# Reading an antibody interface, one variant at a time

The target was a response regulatory domain-containing protein.

Target sequence: MTNVLVLGRERHLVDASIAIITENGFQAIGVTRDEEAFALLDTGQFAAVLVGSGVEFASRPPVKRHAAPHGTVVLEARRVPMQTVQEHVRDEIVPQLRQL

Starting antibody Fv, numbered sequentially along each chain: VH: EVQLVESGGGLVQPGGSLRLSCAASGFSFSDGETNWVRQAPGKGLEWVGEIKPNGLITTTHYAESVKGRFTISRDDSKNSLYLQMNSLKTEDTAVYYCARELAEFDEDDDDWDFSEPWGQGTTVTVSS VL: DIVMTQTPLSLSVTPGQPASISCKSSQSLEDSESNTLLNWVLQKPGQSPQRLIYEASNRDSGVPDRFSGSGSGTDFTLKISRVEAEDVGVYYCMQFFYGQTFGQGTKLEIK

Here is the predicted structure of the unmutated complex.
């Protein structure tokens, strides 16, 4: 079973992403703080981490550094015009999770 | 030492094709976003497009002025990027730069250093 | 398309004096989580461009602290507290909210 970490800044957007991911048959937990994400990534239990579009540029390299030793795939959400967070996760993130 | 070197520029007729290369040393293109930016003679900077690895896929996006004519690709075995330019127009005449977002961990400060190295540019002239 | 408008287009400054460059966008550059998607880039004479400021206010490594960026929404400012001869060049703001668009550039010269 694929286990996904969600890192974002707005709790309600993290929860919306988790809902779509779990509706599609995966497990997910979400955090909003970098330190929490690093601790969880360091456990090696996640197949992927979804980094929300609102996560600052300076936070992204540390996430990748913590993910790399465990082979955790880093998925970066992007802003797509006319697309909600839920639509983005459903259309662009979930298909990649199915390839894991 | 981190370095980007563009190559492949030259003189080409309208409607022709040209492939630019961007070779990197000191970092891997597979780890981050790279942009092509151009500058017509005597003009300002104009974004051409980006290539960004993201999970299991690589995404690209292009300026409207080049969409459908230009394609960015990556060859990880040569640590190089390419800009394939087709159906060239005189308004594509410019110096073409590649620029890469770079983050390096500084163990002495226990902190990250951010930068954006650019290459020296390669000149494309589209003229009859 | 997001239009980026810089003022002034040309600036002549006595060494040691401050300089201020304005950048206005045709729409907000704040994403849904309040990040500001604007960079500042300098091109010195005869050189390739170099980024100075990312996400409106953060200096790249090695950029002197006399450079500061500020602003949000649609209005952004780059300030140089004391202009030096090495600061000569063309300054561009650049949005990356939707695609990327540079401003027209502001040429800084020493008086």
């Amino acid at each position: 079973m694929t286990n996904v970490l969600v890192l974002g800044r707005e709790r309600h957007l993290v929860d919306a992403s988790i809902a779509i991911i779990t509706e599609n048959g995966f497990q997910a937990i979400g955090v909003t703080r970098d330190e929490e994400a690093f601790a969880l990534l360091d456990t090696g239990q996640f197949a992927a981490v979804l980094v929300g579009s609102g996560v600052e540029f300076a936070s992204r390299p540390p996430v990748k550094r913590h993910a790399a030793p465990h082979g955790t795939v880093v998925l970066e959400a992007r802003r797509v015009p006319m697309q909600t967070v839920q639509e983005h996760v459903r259309d662009e993130i979930v298909p990649q999770l199915r390839q894991l | 030492e981190v370095q980007l070197v563009e190559s492949g520029g030259g003189l080409v007729q309208p409607g022709g094709s040209l492939r630019l290369s961007c070779a990197a040393s000191g970092f891997s293109f597979s780890d981050g976003e790279t942009n092509w930016v151009r500058q017509a003679p005597g003009k300002g900077l104009e974004w051409v497009g980006e290539i960004k690895p993201n999970g299991l896929i690589t995404t690209t996006h292009y300026a409207e002025s080049v969409k459908g004519r230009f394609t960015i690709s990556r060859d990880d075995s040569k640590n190089s990027l390419y800009l394939q330019m087709n159906s060239l127009k005189t308004e594509d005449t410019a110096v073409y730069y590649c620029a890469r977002e770079l983050a390096e961990f500084d163990e002495d400060d226990d902190d990250w250093d951010f930068s954006e190295p650019w290459g020296q540019g390669t000149t494309v002239t589209v003229s009859s | 398309d997001i239009v980026m408008t810089q003022t002034p287009l040309s600036l002549s400054v006595t060494p040691g004096q401050p300089a201020s460059i304005s950048c206005k966008s045709s729409q907000s550059l704040e994403d849904s989580e309040s990040n500001t998607l604007l960079n500042w880039v300098l091109q010195k004479p005869g050189q390739s461009p170099q980024r100075l400021i990312y996400e409106a206010s953060n200096r790249d490594s090695g950029v002197p602290d006399r450079f500061s960026g500020s602003g949000s929404g649609t209005d952004f400012t780059l300030k140089i507290s004391r202009v030096e001869a090495e600061d000569v060049g063309v300054y561009y703001c650049m949005q990356f909210f939707y695609g990327q668009t540079f401003g027209q550039g502001t040429k800084l010269e020493i008086k």

All structures and binding effects described here were computed rather than measured.

## The heavy-chain loops and the light chain around target Phe57

The first trial changed heavy Ile57 to Pro and heavy Phe114 to Ile. The original isoleucine, in CDR-H2, rested against target Gln96, while the phenylalanine, in CDR-H3, covered the target's helical Phe57, Ala58 and Pro61. Given both substitutions, the binder was predicted to bind far worse than the start, which remained the running best.

No reliable pose emerged. Proline may have strained one loop, or isoleucine may have covered the helix less well than a flat ring, but the two effects could not be separated.

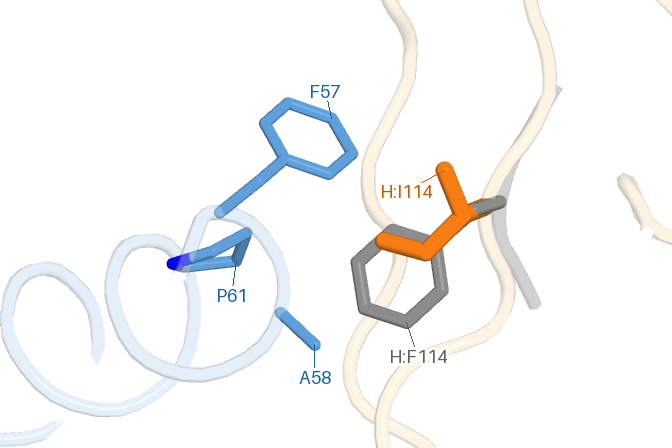
Heavy Phe114 to Ile, overlaid on the earlier pose beside target Phe57, Ala58 and Pro61, with the old side chain gray, the new one orange and target residues blue. Only one of the repeated predictions is pictured each time, with dashes for its possible hydrogen bonds; the text goes by what most predictions agree on, which may be fewer bonds.

The second trial paired heavy Gly55 to Val with light Glu55 to Met. The glycine shared a backbone hydrogen bond with Val74 in a target strand, and the glutamate, in CDR-L2, bonded to the backbone of target Phe57. What the pair produced was much weaker predicted binding.

The variant could not be placed with confidence. Valine's branched side chain might have hindered the close approach of two backbones, and methionine was a poor stand-in for a hydrogen-bonding carboxylate.

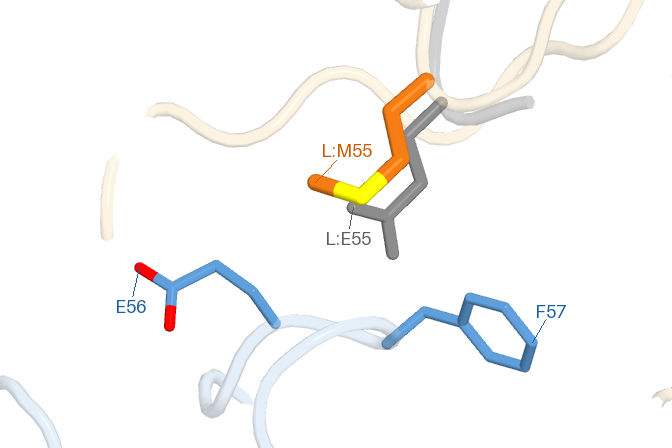
Light Glu55 to Met, overlaid on the earlier pose near target Glu56 and Phe57.

Next came heavy Leu56 to Asp and light Tyr54 to Asn. The leucine nestled among target Val73, Gln99 and Leu100, with its backbone bonded to target Gln96. The tyrosine, a framework residue, lay against target Phe57. With these substitutions, affinity was expected to fall sharply.

No dependable contacts could be read. Both changes put small polar groups where larger side chains had covered nonpolar surface, so either could have cost packing.

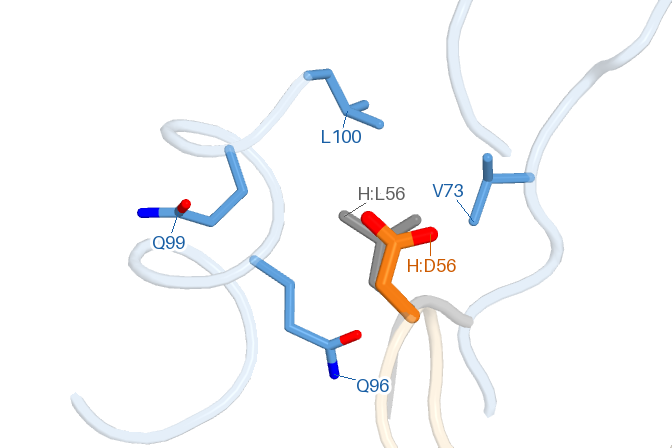
Heavy Leu56 to Asp, overlaid on the earlier pose among target Val73, Gln96, Gln99 and Leu100.

The fourth trial combined heavy Asp31 to Trp with heavy Leu56 to Gln. The aspartate, in CDR-H1, only grazed target Lys64, whereas the leucine occupied the patch around target Val73. This variant showed far poorer modelled binding than the running best.

Its pose was uncertain. Glutamine carried no charge, so the loss of leucine's hydrophobic surface was a plausible link with the previous trial, although the bulky tryptophan could also have contributed.

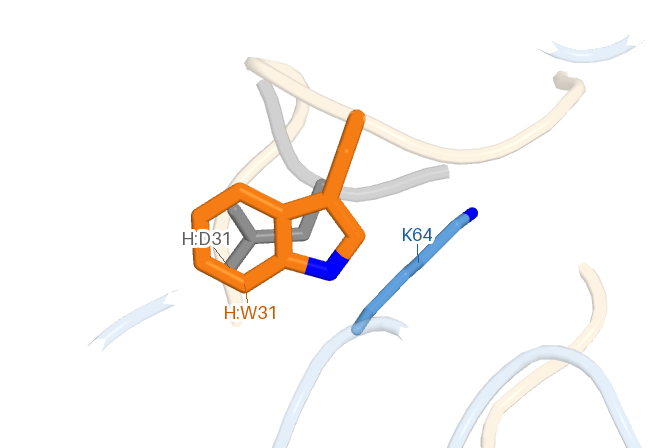
Heavy Asp31 to Trp, overlaid on the earlier pose next to target Lys64.

The fifth trial stayed within CDR-H2, changing heavy Lys52 to Tyr and heavy Gly55 to Val. The lysine had no persistent target contact, and the glycine made the backbone bond to target Val74. The variant lost a great deal of predicted affinity.

It found no convincing binding arrangement. Valine had now fared badly alongside two different partners, which suggested, without isolating the cause, that this position had little room for a side chain.

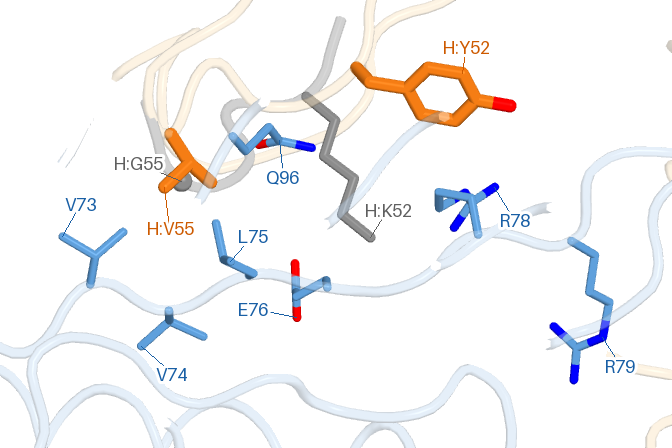
Heavy Gly55 to Val and heavy Lys52 to Tyr, with target Val73 through Glu76, Arg78, Arg79 and Gln96.

In CDR-H3, the sixth trial changed heavy Phe105 to Gln and heavy Trp112 to Met. Both rings leaned on target Arg65, and the tryptophan also covered target Pro61 and Pro62. The computed effect on binding was strongly unfavorable.

No trustworthy pose remained. Aromatic faces suit proline rings and the flat end of arginine, and two flexible side chains probably could not reproduce that fit.

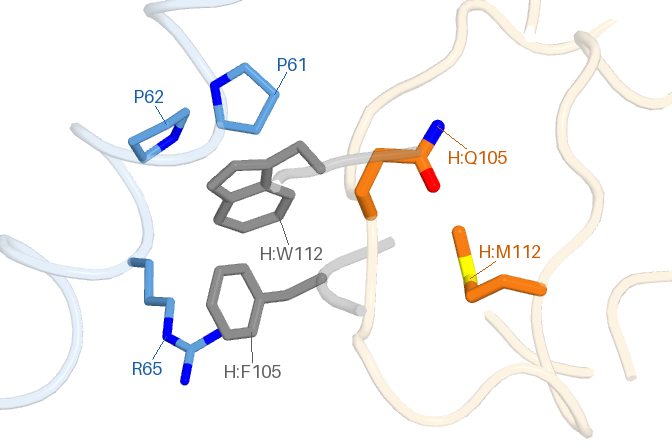
Heavy Trp112 to Met and heavy Phe105 to Gln, overlaid on the earlier pose against target Pro61, Pro62 and Arg65.

The seventh trial made a single substitution, light Tyr54 to Lys, at the ring adjoining target Phe57. With lysine there, the binder was predicted to bind far worse.

Although the pose was unresolved, the loss could be assigned to one position. Most likely the target's phenylalanine favored an aromatic neighbor over a flexible, charged one. A framework residue thus appeared to be an important part of the binding site.

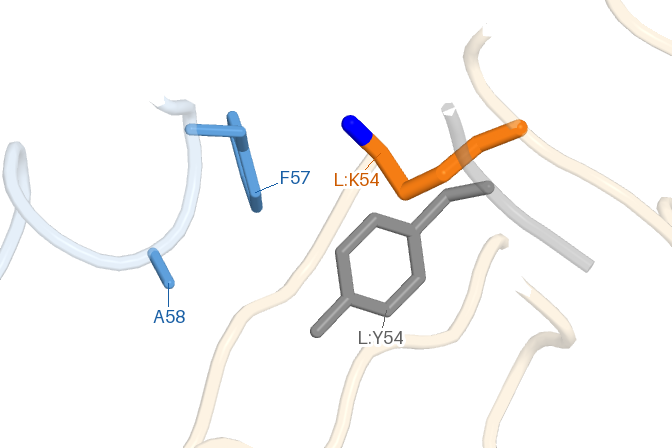
Light Tyr54 to Lys beside target Phe57 and Ala58.

The eighth trial joined heavy Trp112 to Gln with light Tyr98 to Phe. The tryptophan spanned target Pro61, Pro62 and Arg65, and the tyrosine, in CDR-L3, touched target Pro81. What these changes produced was far weaker modelled binding.

New contacts could not be assigned. Since phenylalanine preserved the tyrosine's ring, the more drastic exchange of tryptophan for glutamine seemed the likelier cause, though it was not tested alone.

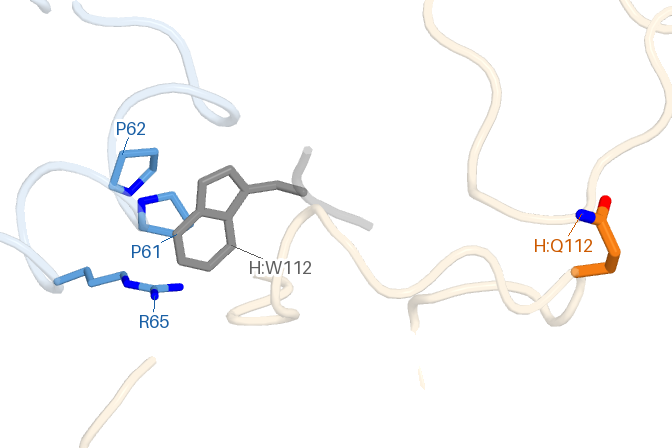
Heavy Trp112 to Gln, overlaid on the earlier pose by target Pro61, Pro62 and Arg65.

The ninth trial changed heavy Asp31 to Ser and light Tyr54 to Lys, at residues that respectively brushed target Lys64 and pressed against target Phe57. In this case, affinity was expected to decrease steeply.

Again there was no credible pose. The lysine had caused a large predicted loss by itself, and the serine evidently did not make up for it.

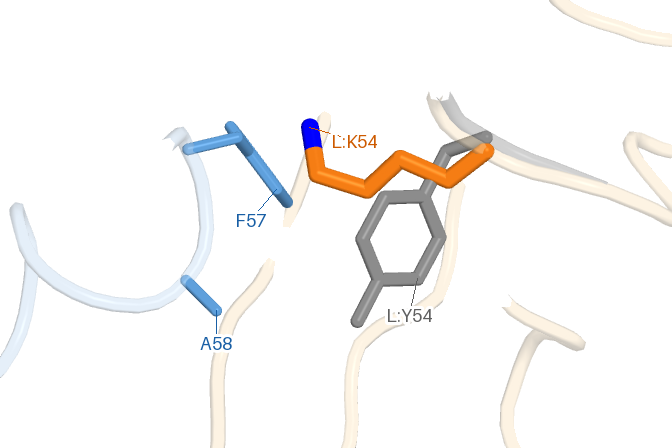
Light Tyr54 to Lys, overlaid on the earlier pose with target Phe57 and Ala58.

The tenth trial brought heavy Gly55 to Leu and light Tyr98 to Met, at the contacts with target Val74 and Pro81, respectively. The variant showed much poorer computed binding, leaving the start as the running best.

Its placement was unreliable. Every variant that replaced this glycine had suffered, consistent with a need for its small size or backbone freedom. Losing the ring against target Pro81 may have added to the cost.

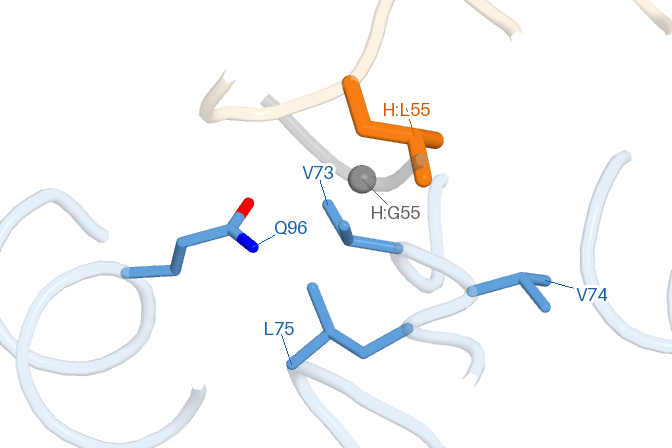
Heavy Gly55 to Leu, overlaid on the earlier pose near target Val73, Val74, Leu75 and Gln96.

## The acidic stretch of CDR-H3

The eleventh trial changed heavy Asp111 to Glu. The aspartate sat next to heavy Trp112 but had no lasting contact with the target. The variant gained a great deal of predicted affinity and became the running best.

The glutamate made no lasting contact either. Elsewhere, the backbone of heavy Asn54 gained a hydrogen bond to target Gln96, and light Glu55 settled against target Glu56. Light Glu33 lost its packing with target Gly54 and came near the like-charged target Glu10. These shifts did not clearly explain so large a gain. One extra methylene may have altered how the loop sat while preserving its charge.

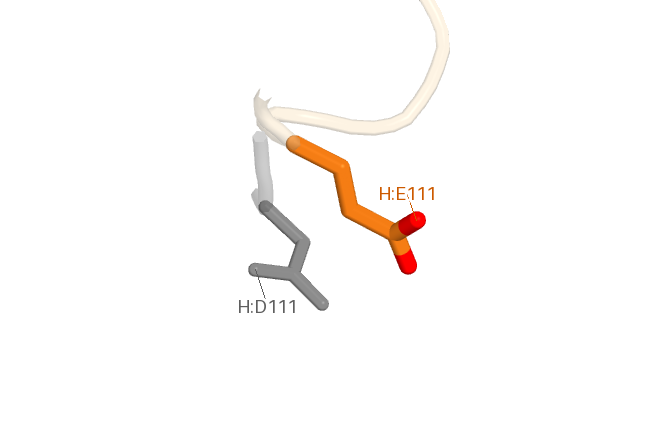
Heavy Asp111 to Glu, with no target residue close enough to be drawn.

## CDR-L1 and the base of CDR-H3

With heavy Glu111 in place, the twelfth trial changed light Asp31 to Gln and light Leu37 to Asn. In the running best, the aspartate touched and hydrogen-bonded to target Ser53 and Gly54, and formed a salt bridge with target Arg79. The leucine had no regular target partner. The predicted effect was favorable for binding, and both substitutions were carried forward.

Light Gln31 kept the packing and the bond to target Ser53, lost the bond to target Gly54, and traded the salt bridge for a hydrogen bond. Light Asn37 also bonded to target Arg79, and light Glu33 no longer sat close to target Glu10. Two amides sharing the arginine, together with less charge repulsion, could have accounted for the gain, but neither substitution could be credited alone.

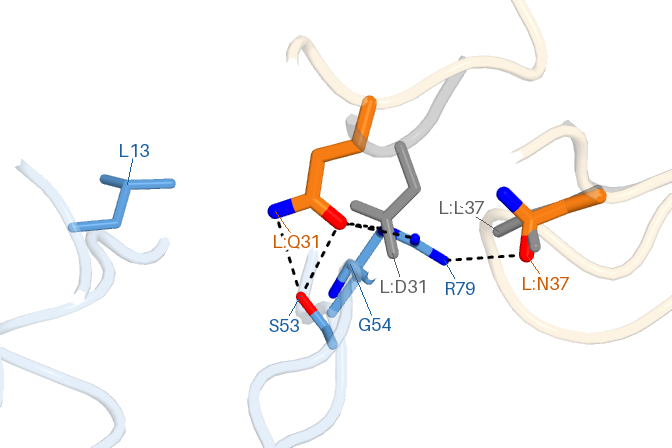
Light Asp31 to Gln and light Leu37 to Asn, with target Leu13, Ser53, Gly54 and Arg79.

The thirteenth trial changed light Ser32 to Gly and light Glu33 to Asp. The serine just skimmed target Glu10, and the glutamate by now had no consistent contact. Given this pair, the binder was predicted to bind about as well as the running best, which was retained.

The glycine still skimmed target Glu10, and the aspartate found no partner. Apparently neither original side chain had been contributing much in this design.

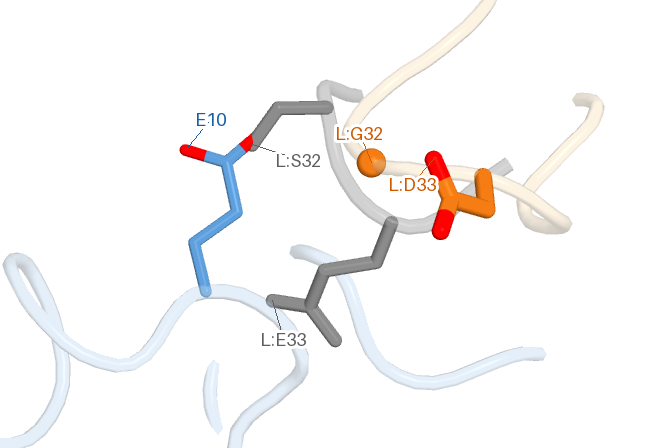
Light Glu33 to Asp and light Ser32 to Gly near target Glu10, with the old binder overlaid on the new pose.

The fourteenth trial paired heavy Glu101 to Asp with light Glu33 to Val. The heavy-chain glutamate lay against target Phe57, while the light-chain one was unengaged. What the pair produced was essentially unaltered predicted binding, and neither substitution was kept.

The shorter aspartate still reached target Phe57, and the valine remained unengaged. That preserved pattern probably explained the tolerance.

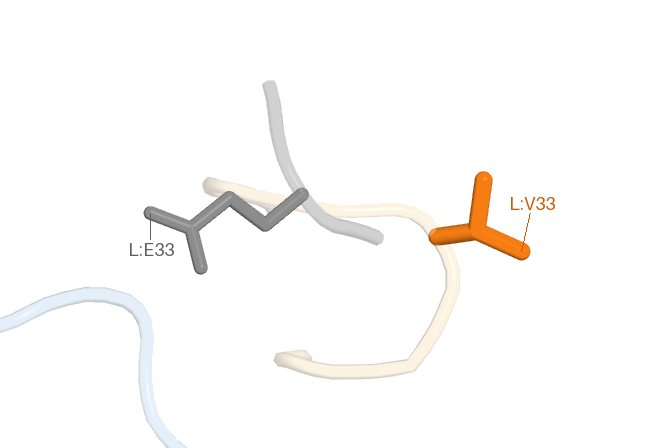
Light Glu33 to Val, with the old binder overlaid on the new pose and no target residue near enough to be drawn.

## CDR-L3 and the target's arginine loop

The fifteenth trial changed light Phe97 to Met and light Gly99 to Ser. The phenylalanine rested on target Arg79 and bonded to it through its own backbone, while the glycine had no stable contact. With these substitutions, affinity was expected to increase, and the variant became the running best.

The methionine held no steady contact, and the serine only brushed target Arg78. However, the backbone of light Tyr98 gained a hydrogen bond to target Arg78, light Glu55 gained one to the backbone of target Ala58, and light Ser32 met target Gly54. In exchange, light Gln31 lost its bonds to target Ser53 and Arg79, and light Tyr98 left target Arg79. The benefit may have come from this wider resettling of the light chain, with each substitution's share unknown.

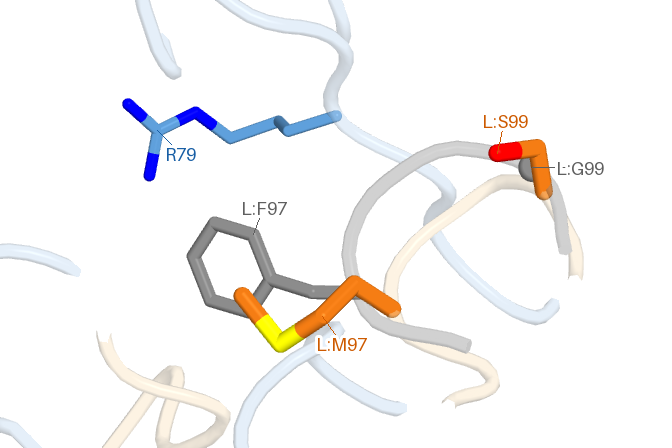
Light Phe97 to Met and light Gly99 to Ser, with target Arg79.

## The whole interface

The best design overall carried heavy Asp111 to Glu, plus light Asp31 to Gln, Leu37 to Asn, Phe97 to Met and Gly99 to Ser. It was predicted to bind far better than the start, with a confidently modelled interface.

Final sequence: VH: EVQLVESGGGLVQPGGSLRLSCAASGFSFSDGETNWVRQAPGKGLEWVGEIKPNGLITTTHYAESVKGRFTISRDDSKNSLYLQMNSLKTEDTAVYYCARELAEFDEDDDEWDFSEPWGQGTTVTVSS VL: DIVMTQTPLSLSVTPGQPASISCKSSQSLEQSESNTNLNWVLQKPGQSPQRLIYEASNRDSGVPDRFSGSGSGTDFTLKISRVEAEDVGVYYCMQFMYSQTFGQGTKLEIK

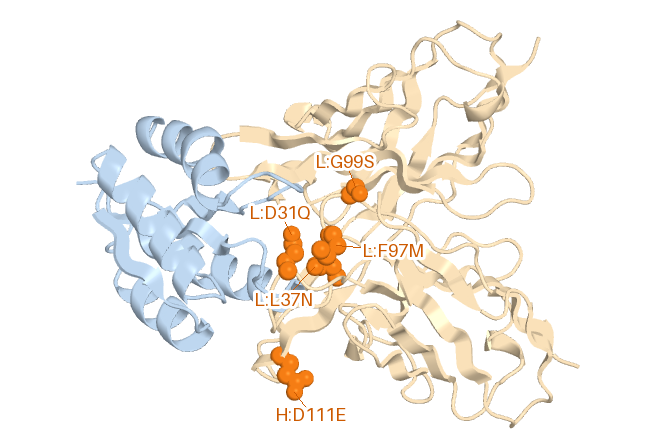
The final complex, with the target pale blue, the binder pale orange and side chains that differ from the start as orange spheres.

The predictions favored aromatic cover for the target helix from Phe57 to Arg65, supplied by light Tyr54 and heavy Phe105, Trp112 and Phe114, although only the tyrosine was tested alone. At the target strand, they favored tiny heavy Gly55 for backbone pairing and hydrophobic heavy Leu56 beside it. Polar partners suited the surrounding charges: in the final model, heavy Lys52 and Glu107 formed salt bridges with target Glu76 and Arg65, respectively, and heavy His61 bonded to target Arg78.

Around that core, the predictions preferred glutamate at heavy 111, amides together at light 31 and 37, and methionine with serine at light 97 and 99, while light 33 tolerated change. They argued against replacing the helix-facing rings with nonaromatic side chains, making heavy 56 polar, or adding bulk at heavy 55.